User: What is the target, and what is its binding site like?

Target sequence: MTDAAHMKQVVENYIKAISTENLDMIREIYADNGTVEDPVGTPQHEGIDAILKFYGAIKGLGVKLELTGAVRCAGNAAAFPFKAKIGPTTMEVIDVFEFNEAGKVTSMRAYWGAENRY

Starting minibinder: NEEERIRRLFRHGLFLSLLYGLYKRAKREGDEETIETVKSGIQSIREFFSEEDVKEIEELILNV

The two are predicted to dock like this:
Amino acid sequence: MTDAAHMKQVVENYIKAISTENLDMIREIYADNGTVEDPVGTPQHEGIDAILKFYGAIKGLGVKLELTGAVRCAGNAAAFPFKAKIGPTTMEVIDVFEFNEAGKVTSMRAYWGAENRY
Amino acid sequence: NEEERIRRLFRHGLFLSLLYGLYKRAKREGDEETIETVKSGIQSIREFFSEEDVKEIEELILNV
Repeated sequence: MTDAAHMKQVVENYIKAISTENLDMIREIYADNGTVEDPVGTPQHEGIDAILKFYGAIKGLGVKLELTGAVRCAGNAAAFPFKAKIGPTTMEVIDVFEFNEAGKVTSMRAYWGAENRY
Repeated sequence: NEEERIRRLFRHGLFLSLLYGLYKRAKREGDEETIETVKSGIQSIREFFSEEDVKEIEELILNV
């Protein structure tokens, strides 16, 4: 069982990784068989290679993430609200991470839609 | 139409949808520096995306 302190640390590492365009940190966050569904309702990116291709889009964009509330942990999952920004453009998002016994993210699901962009 | 464009962009995730929003704003405001930044950002995805995906992303983002 992954404890809440670890899950919170992984969320903070994720925010730093995106905000610094650090794909090596992203690789360390995810299990090799992890998935990303972004946003929920779209096809998943399955496996670490697909996940790194997905996150590759951040390179050169200057994306900044900022938590807007507490990380909420229950069971093997952490849900967290944040803003994602490129310049003046903002998206309000909730992500949910699920973790395996090794403390790696096995599932990321992102909740946002067009009405959340400002 | 705009709703269809947005739905097609969703398949490429949060970051490219943000980039679309940035481009739309920059075009509306005549912000040429930001327009060039968006074009440069799209160019950078070629390292990670197929030629087919890049072509679709360029079409969806830049042809507004």

Model: The target is steroid delta-isomerase from Gammaproteobacteria. Its site is a largely hydrophobic pocket of helices, strands and loops, with a few charged residues. All structures and binding effects here are computed, not measured.

User: What do the binder mutations L19V and F49L do?

Model: This mutant is predicted to bind far worse than its parent, the best design so far. Binder Leu19 in helix 2 touches target Leu61, and binder loop residue Phe49 touches target Ala57. Smaller side chains may loosen both contacts, but no reliable pose emerges.

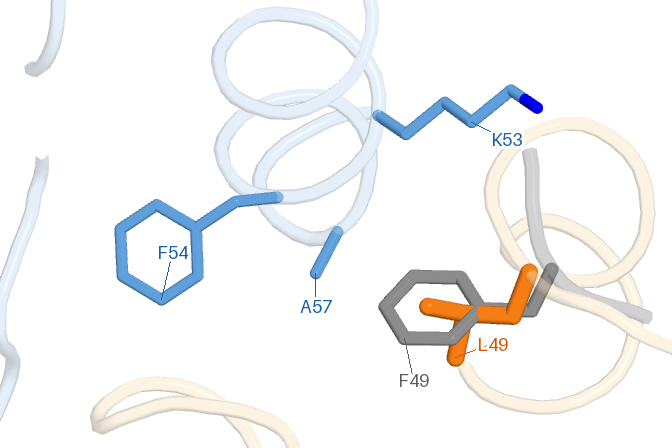
F49L is overlaid on the parent's pose, with the old side chain gray, the new one orange, and target Lys53, Phe54 and Ala57 blue. These views use one predicted model apiece and draw its polar contacts as dashes; the discussion ignores those that don't recur across predictions.

User: And L19W with G41I?

Model: The pair is predicted to be very damaging. Binder Leu19 and helix 3's Gly41 both lie near target Leu61, so enlarging them may crowd it. The mutant's placement is uncertain.

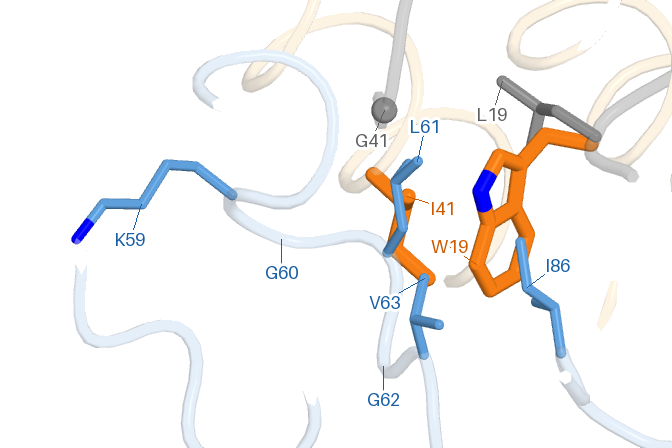
L19W and G41I are overlaid on the parent's pose near target Leu61 and Ile86.

User: What about F10A with L14K?

Model: This mutant is predicted to bind better and becomes the parent. In helix 2, binder Lys14 keeps leucine's backbone hydrogen bond to target Asp38 and its packing against Phe82, Met91, Val93 and Trp112, while adding salt bridges to Asp38 and Asp95. Lysine's long, charge-tipped chain plausibly suits a greasy pocket containing acids. In helix 1, binder Ala10 retains target Pro39 but gives up phenylalanine's contacts with Trp112, Gly113 and Ala114. Neither mutation can be credited alone.

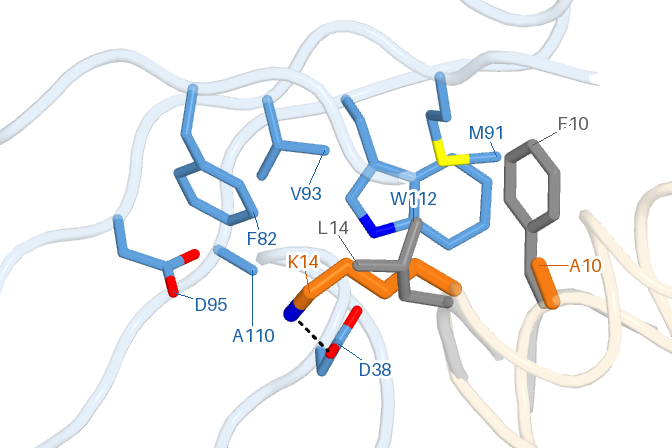
L14K and F10A are shown with target Asp38, Phe82, Asp95 and Trp112.

User: How do I6T and G21L fare?

Model: They are predicted to be tolerated, with no clear gain, so the parent stays. Binder Leu21 reaches target Thr89, Arg117 and Tyr118, more than glycine manages, but binder Thr6 only grazes target Ala114, where isoleucine rests. Binder Ser44 also loses a hydrogen bond. Gains and losses may cancel.

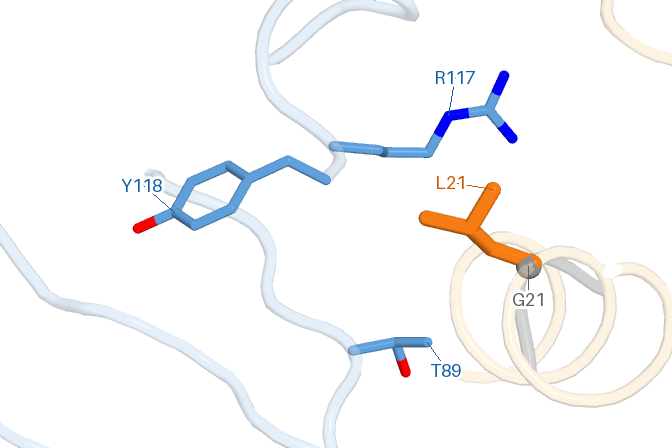
G21L is shown with target Thr89, Arg117 and Tyr118.

User: What does G13R do?

Model: It is expected to reduce affinity sharply. Binder Gly13 sits in a loop, skimming target Asp38, Phe54 and Trp112. Arginine may not fit there, though no dependable pose confirms this.

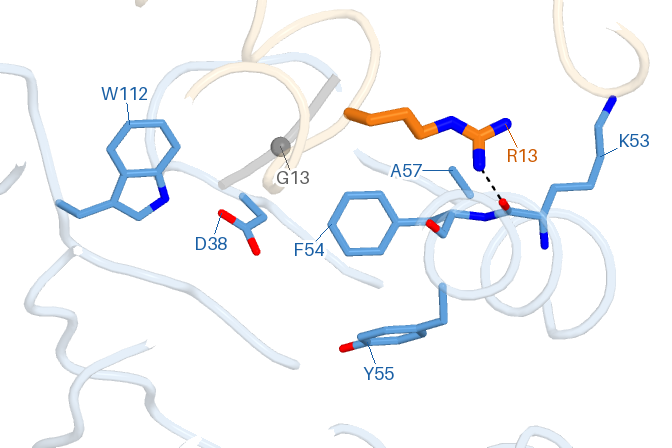
G13R is shown with target Asp38, Phe54 and Trp112.

User: And H12M with F15I?

Model: This mutant is predicted to bind far worse, with no convincing pose. Binder His12 only brushes target Phe54, whereas binder Phe15 nestles among target Ile18, Tyr55, Ile58 and Val63. Losing that phenyl ring is a plausible cause, but the mutations are not separated.

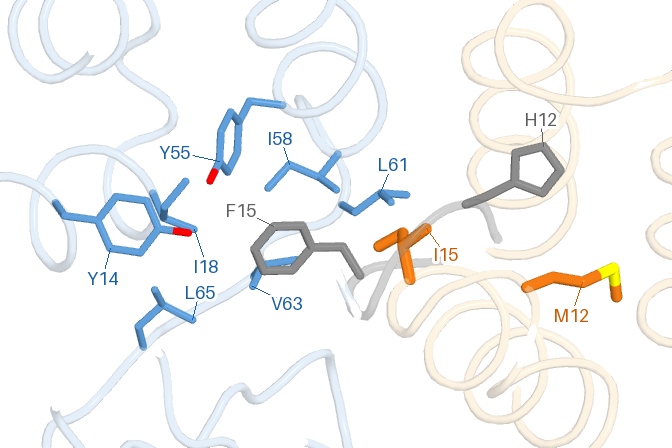
F15I and H12M appear with target Ile18, Tyr55, Ile58 and Val63.

User: What about L16P with L18M?

Model: They are predicted to be severely damaging. Binder Leu16 touches target Ala57, and binder Leu18 lies along target Ala84 to Ile86 and Thr89 to Met91. Proline may distort helix 2, and methionine may fit those strands poorly. The new contacts are unknown.

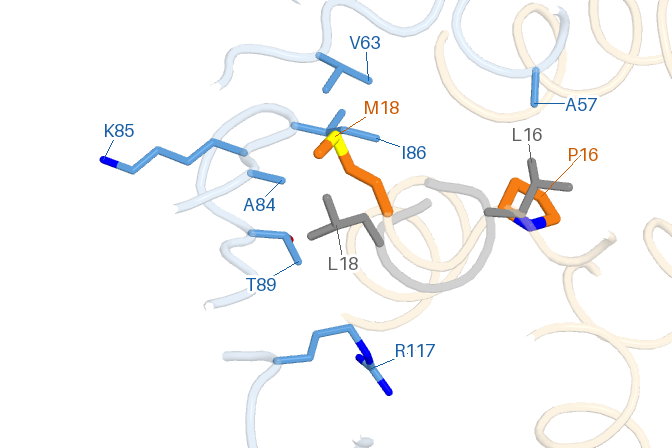
L18M and L16P are overlaid on the parent's pose near target Ala57, Ile86 and Thr89.

User: How does S17D fare?

Model: It is predicted to bind about equally well and is not kept. Like serine, binder Asp17 touches target Trp112, and it adds contact with Met91 and a salt bridge to Arg117. The cost of partly burying a charge may offset these gains.

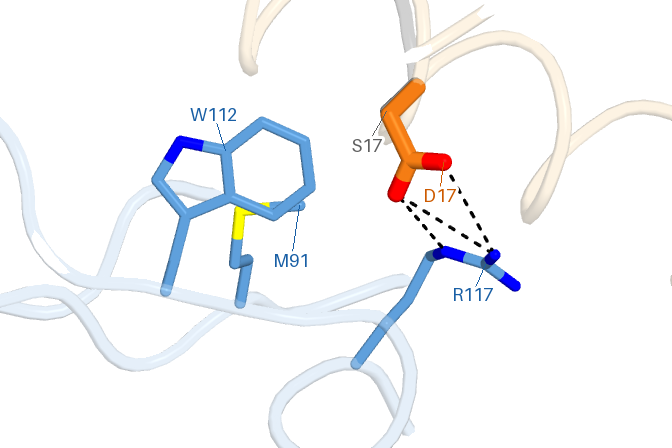
S17D is shown with target Met91, Trp112 and Arg117.

User: And S17I with F48L?

Model: These are expected to reduce affinity greatly. Binder Ser17 adjoins target Trp112, while helix 3's Phe48 covers target Leu23, Lys53, Gly56 and Lys59. Isoleucine could crowd the first spot and leucine underfill the second, but the complex cannot be modelled confidently.

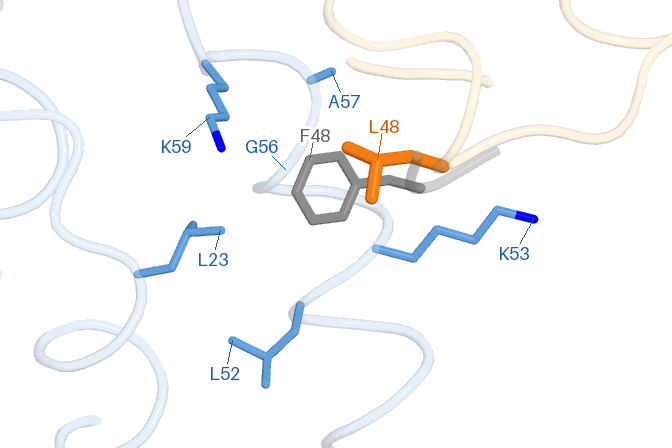
F48L appears with target Leu23, Lys53, Gly56 and Lys59.

User: What do L16V and L18Y do?

Model: The mutant is predicted to bind much worse, and its pose is unresolved. Valine, replacing the leucine against target Ala57, favors helices less, and tyrosine may be too bulky for leucine's place beside target Ile86 and Met91.

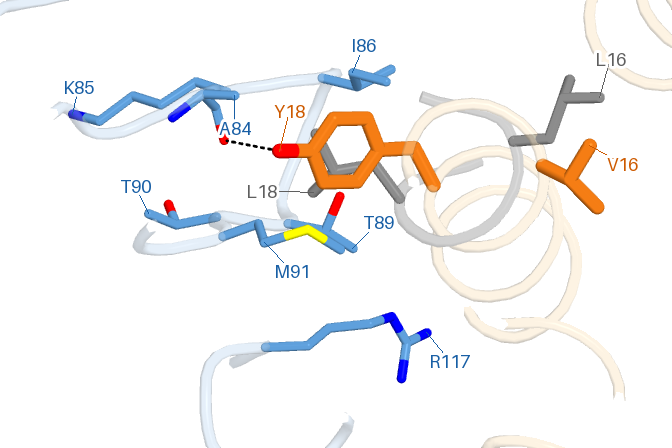
L18Y and L16V appear with target Ala84, Ile86 and Met91.

User: What about A10S?

Model: It is predicted to bind worse. Binder Ser10 touches target Trp112 instead of Pro39, and binder Lys14 loses its backbone hydrogen bond to target Asp38 and its packing against Asp38 and Phe82. Helix 1 gains contacts elsewhere, suggesting a shift that seats the lysine less well.

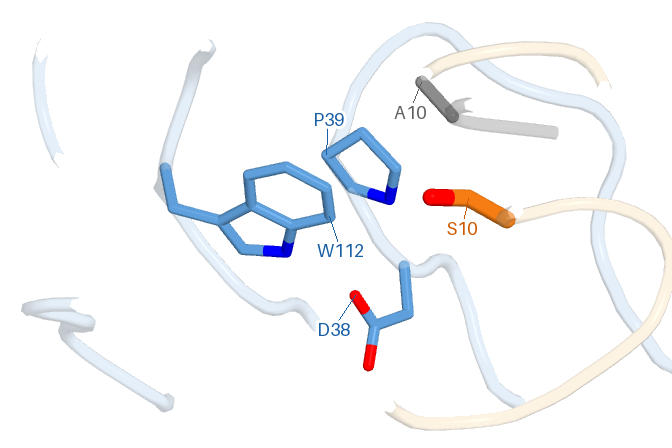
A10S is shown with target Asp38, Pro39 and Trp112.

User: And I6E with F49Y?

Model: The pair is predicted to be advantageous and is carried forward. Binder Glu6 keeps the contact with target Ala114 and adds a salt bridge to Arg117. Binder Tyr49 still rests on target Ala57 and now hydrogen-bonds to the backbone of Phe54. Each adds a polar interaction while preserving its packing, so either could be responsible.

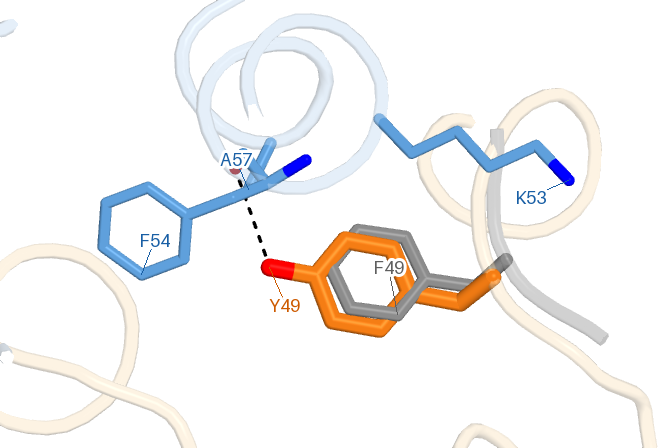
F49Y is shown with target Lys53, Phe54 and Ala57.

User: What does S17I do alone?

Model: It is predicted to be very damaging. In this parent, binder Ser17 touches target Trp112 and hydrogen-bonds to Arg117. Isoleucine instead leans on target Met91 and Arg117 without that bond, and binder Lys14 loses its backbone bond to target Asp38. Since aspartate is tolerated, branched, nonpolar bulk may be the problem.

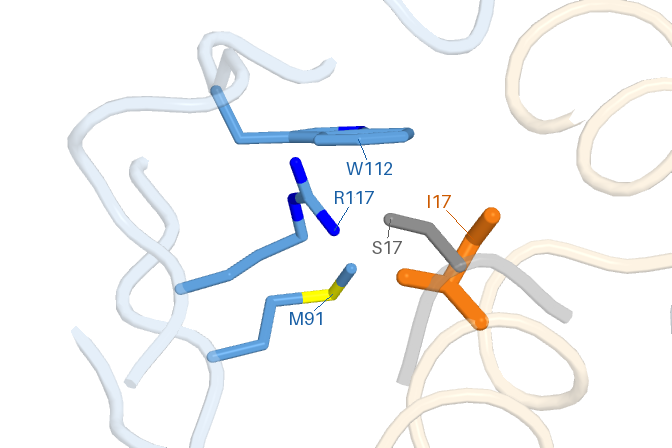
S17I appears with target Met91, Trp112 and Arg117.

User: How about L18F?

Model: It is expected to reduce affinity steeply and yields no trustworthy pose. Binder Leu18's seat on the target strands around Ile86 and Met91 apparently suits leucine's shape better than a rigid ring. The earlier methionine and tyrosine mutants are consistent with a selective fit.

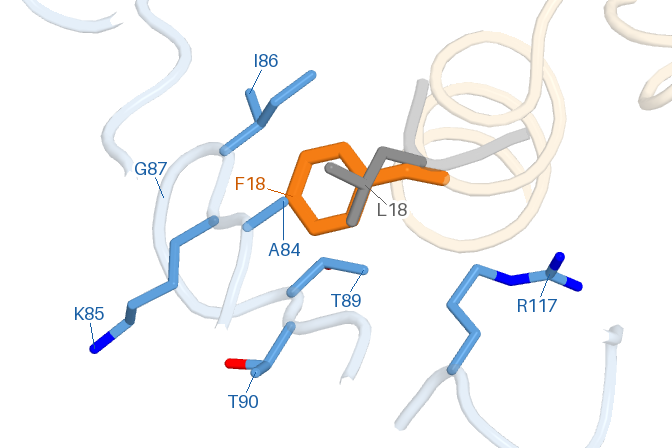
L18F is overlaid on the parent's pose near target Ala84, Ile86 and Thr89.

User: And I45L?

Model: It is expected to enhance affinity and joins the parent. Both side chains touch target Ala57 from helix 3, and binder Arg25 loses a hydrogen bond to target Pro88, so the contacts do not explain the gain. Leucine's greater helix propensity might contribute.

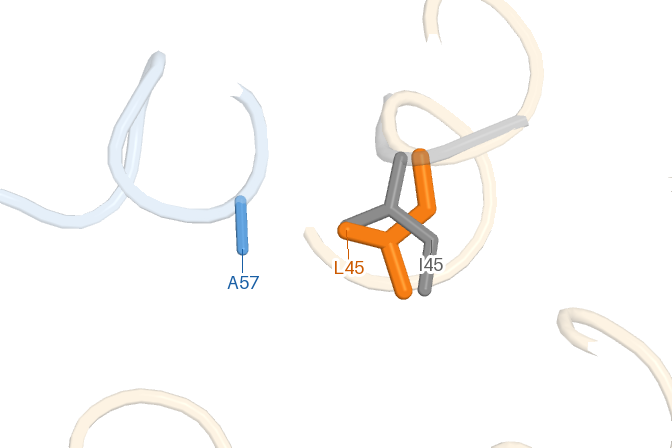
I45L is shown with target Ala57.

User: What about K14R with F15L?

Model: This mutant is predicted to bind far worse. Binder Arg14 keeps both salt bridges but loses the backbone bond to target Asp38 and the packing against Phe82 and Val93. Of phenylalanine's partners, binder Leu15 retains only target Ile58. Charge pairing seems insufficient without a well-filled pocket, though either mutation could be to blame.

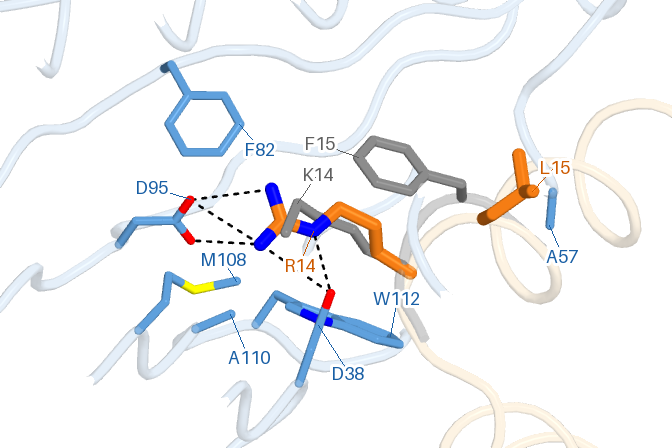
K14R and F15L appear with target Asp38, Phe82, Asp95 and Trp112.

User: And G13F with Y49Q?

Model: They are predicted to be highly damaging. Unlike glycine, binder Phe13 presses against target Phe54, Tyr55, Ala57, Ile58 and Leu61, but binder Lys14 loses its backbone bond to target Asp38. Binder Gln49 loses tyrosine's packing and bonds to the backbone of target Lys53 instead of Phe54. The added ring may displace its neighbors, although its effect is not isolated.

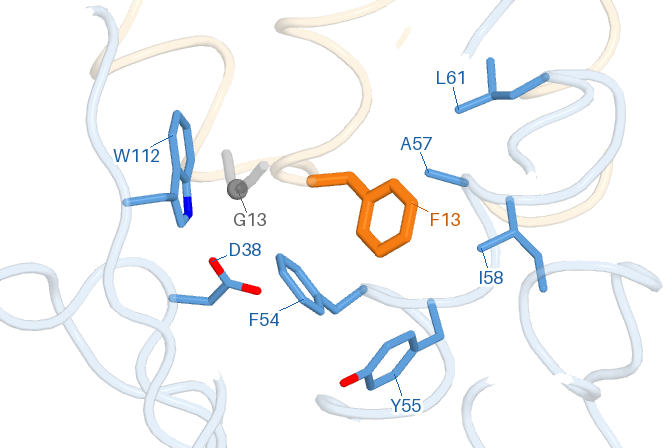
G13F is shown with target Phe54, Tyr55, Ile58 and Leu61.

User: Which design ranks best overall?

Model: The one carrying I6E, F10A, L14K, I45L and F49Y. It is predicted to bind far better than the start, with a confidently modelled interface.

Its sequence: NEEERERRLARHGKFLSLLYGLYKRAKREGDEETIETVKSGIQSLREFYSEEDVKEIEELILNV

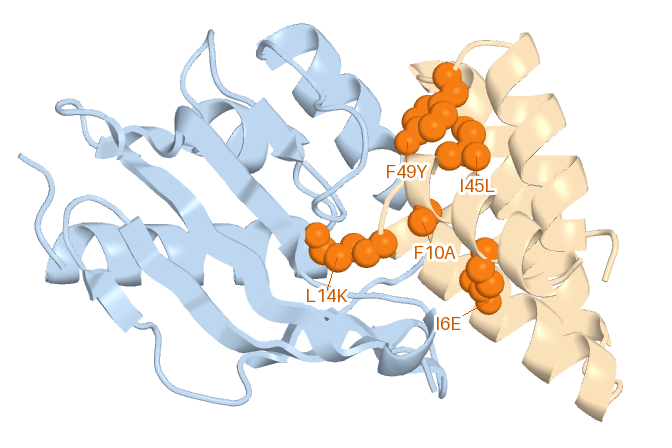
The final complex shows the target pale blue, the binder pale orange, and side chains that differ from the start as orange spheres.

User: What does this target want from a binder?

Model: The predictions favor an interface centered on binder helix 2: Lys14 reaching target Asp38 and Asp95, Phe15 filling the hydrophobic patch around target Tyr55, and Leu18 fitting the strands, supported by leucines at 16 and 19. Around this core, they favor binder glycine at 13, alanine at 10, a small polar residue at 17 and leucine at 45, with Phe48 retained. Binder Glu6 and Tyr49 are favored as a pair, adding polar bonds at the edges.

They disfavor bulk at binder position 13, isoleucine at 17 and aromatic rings at 18. Paired mutations also caution against proline at 16, arginine at 14, resizing 19, or removing the rings at 15 and 49. Extra contacts appear to be worth little when they unseat binder Lys14.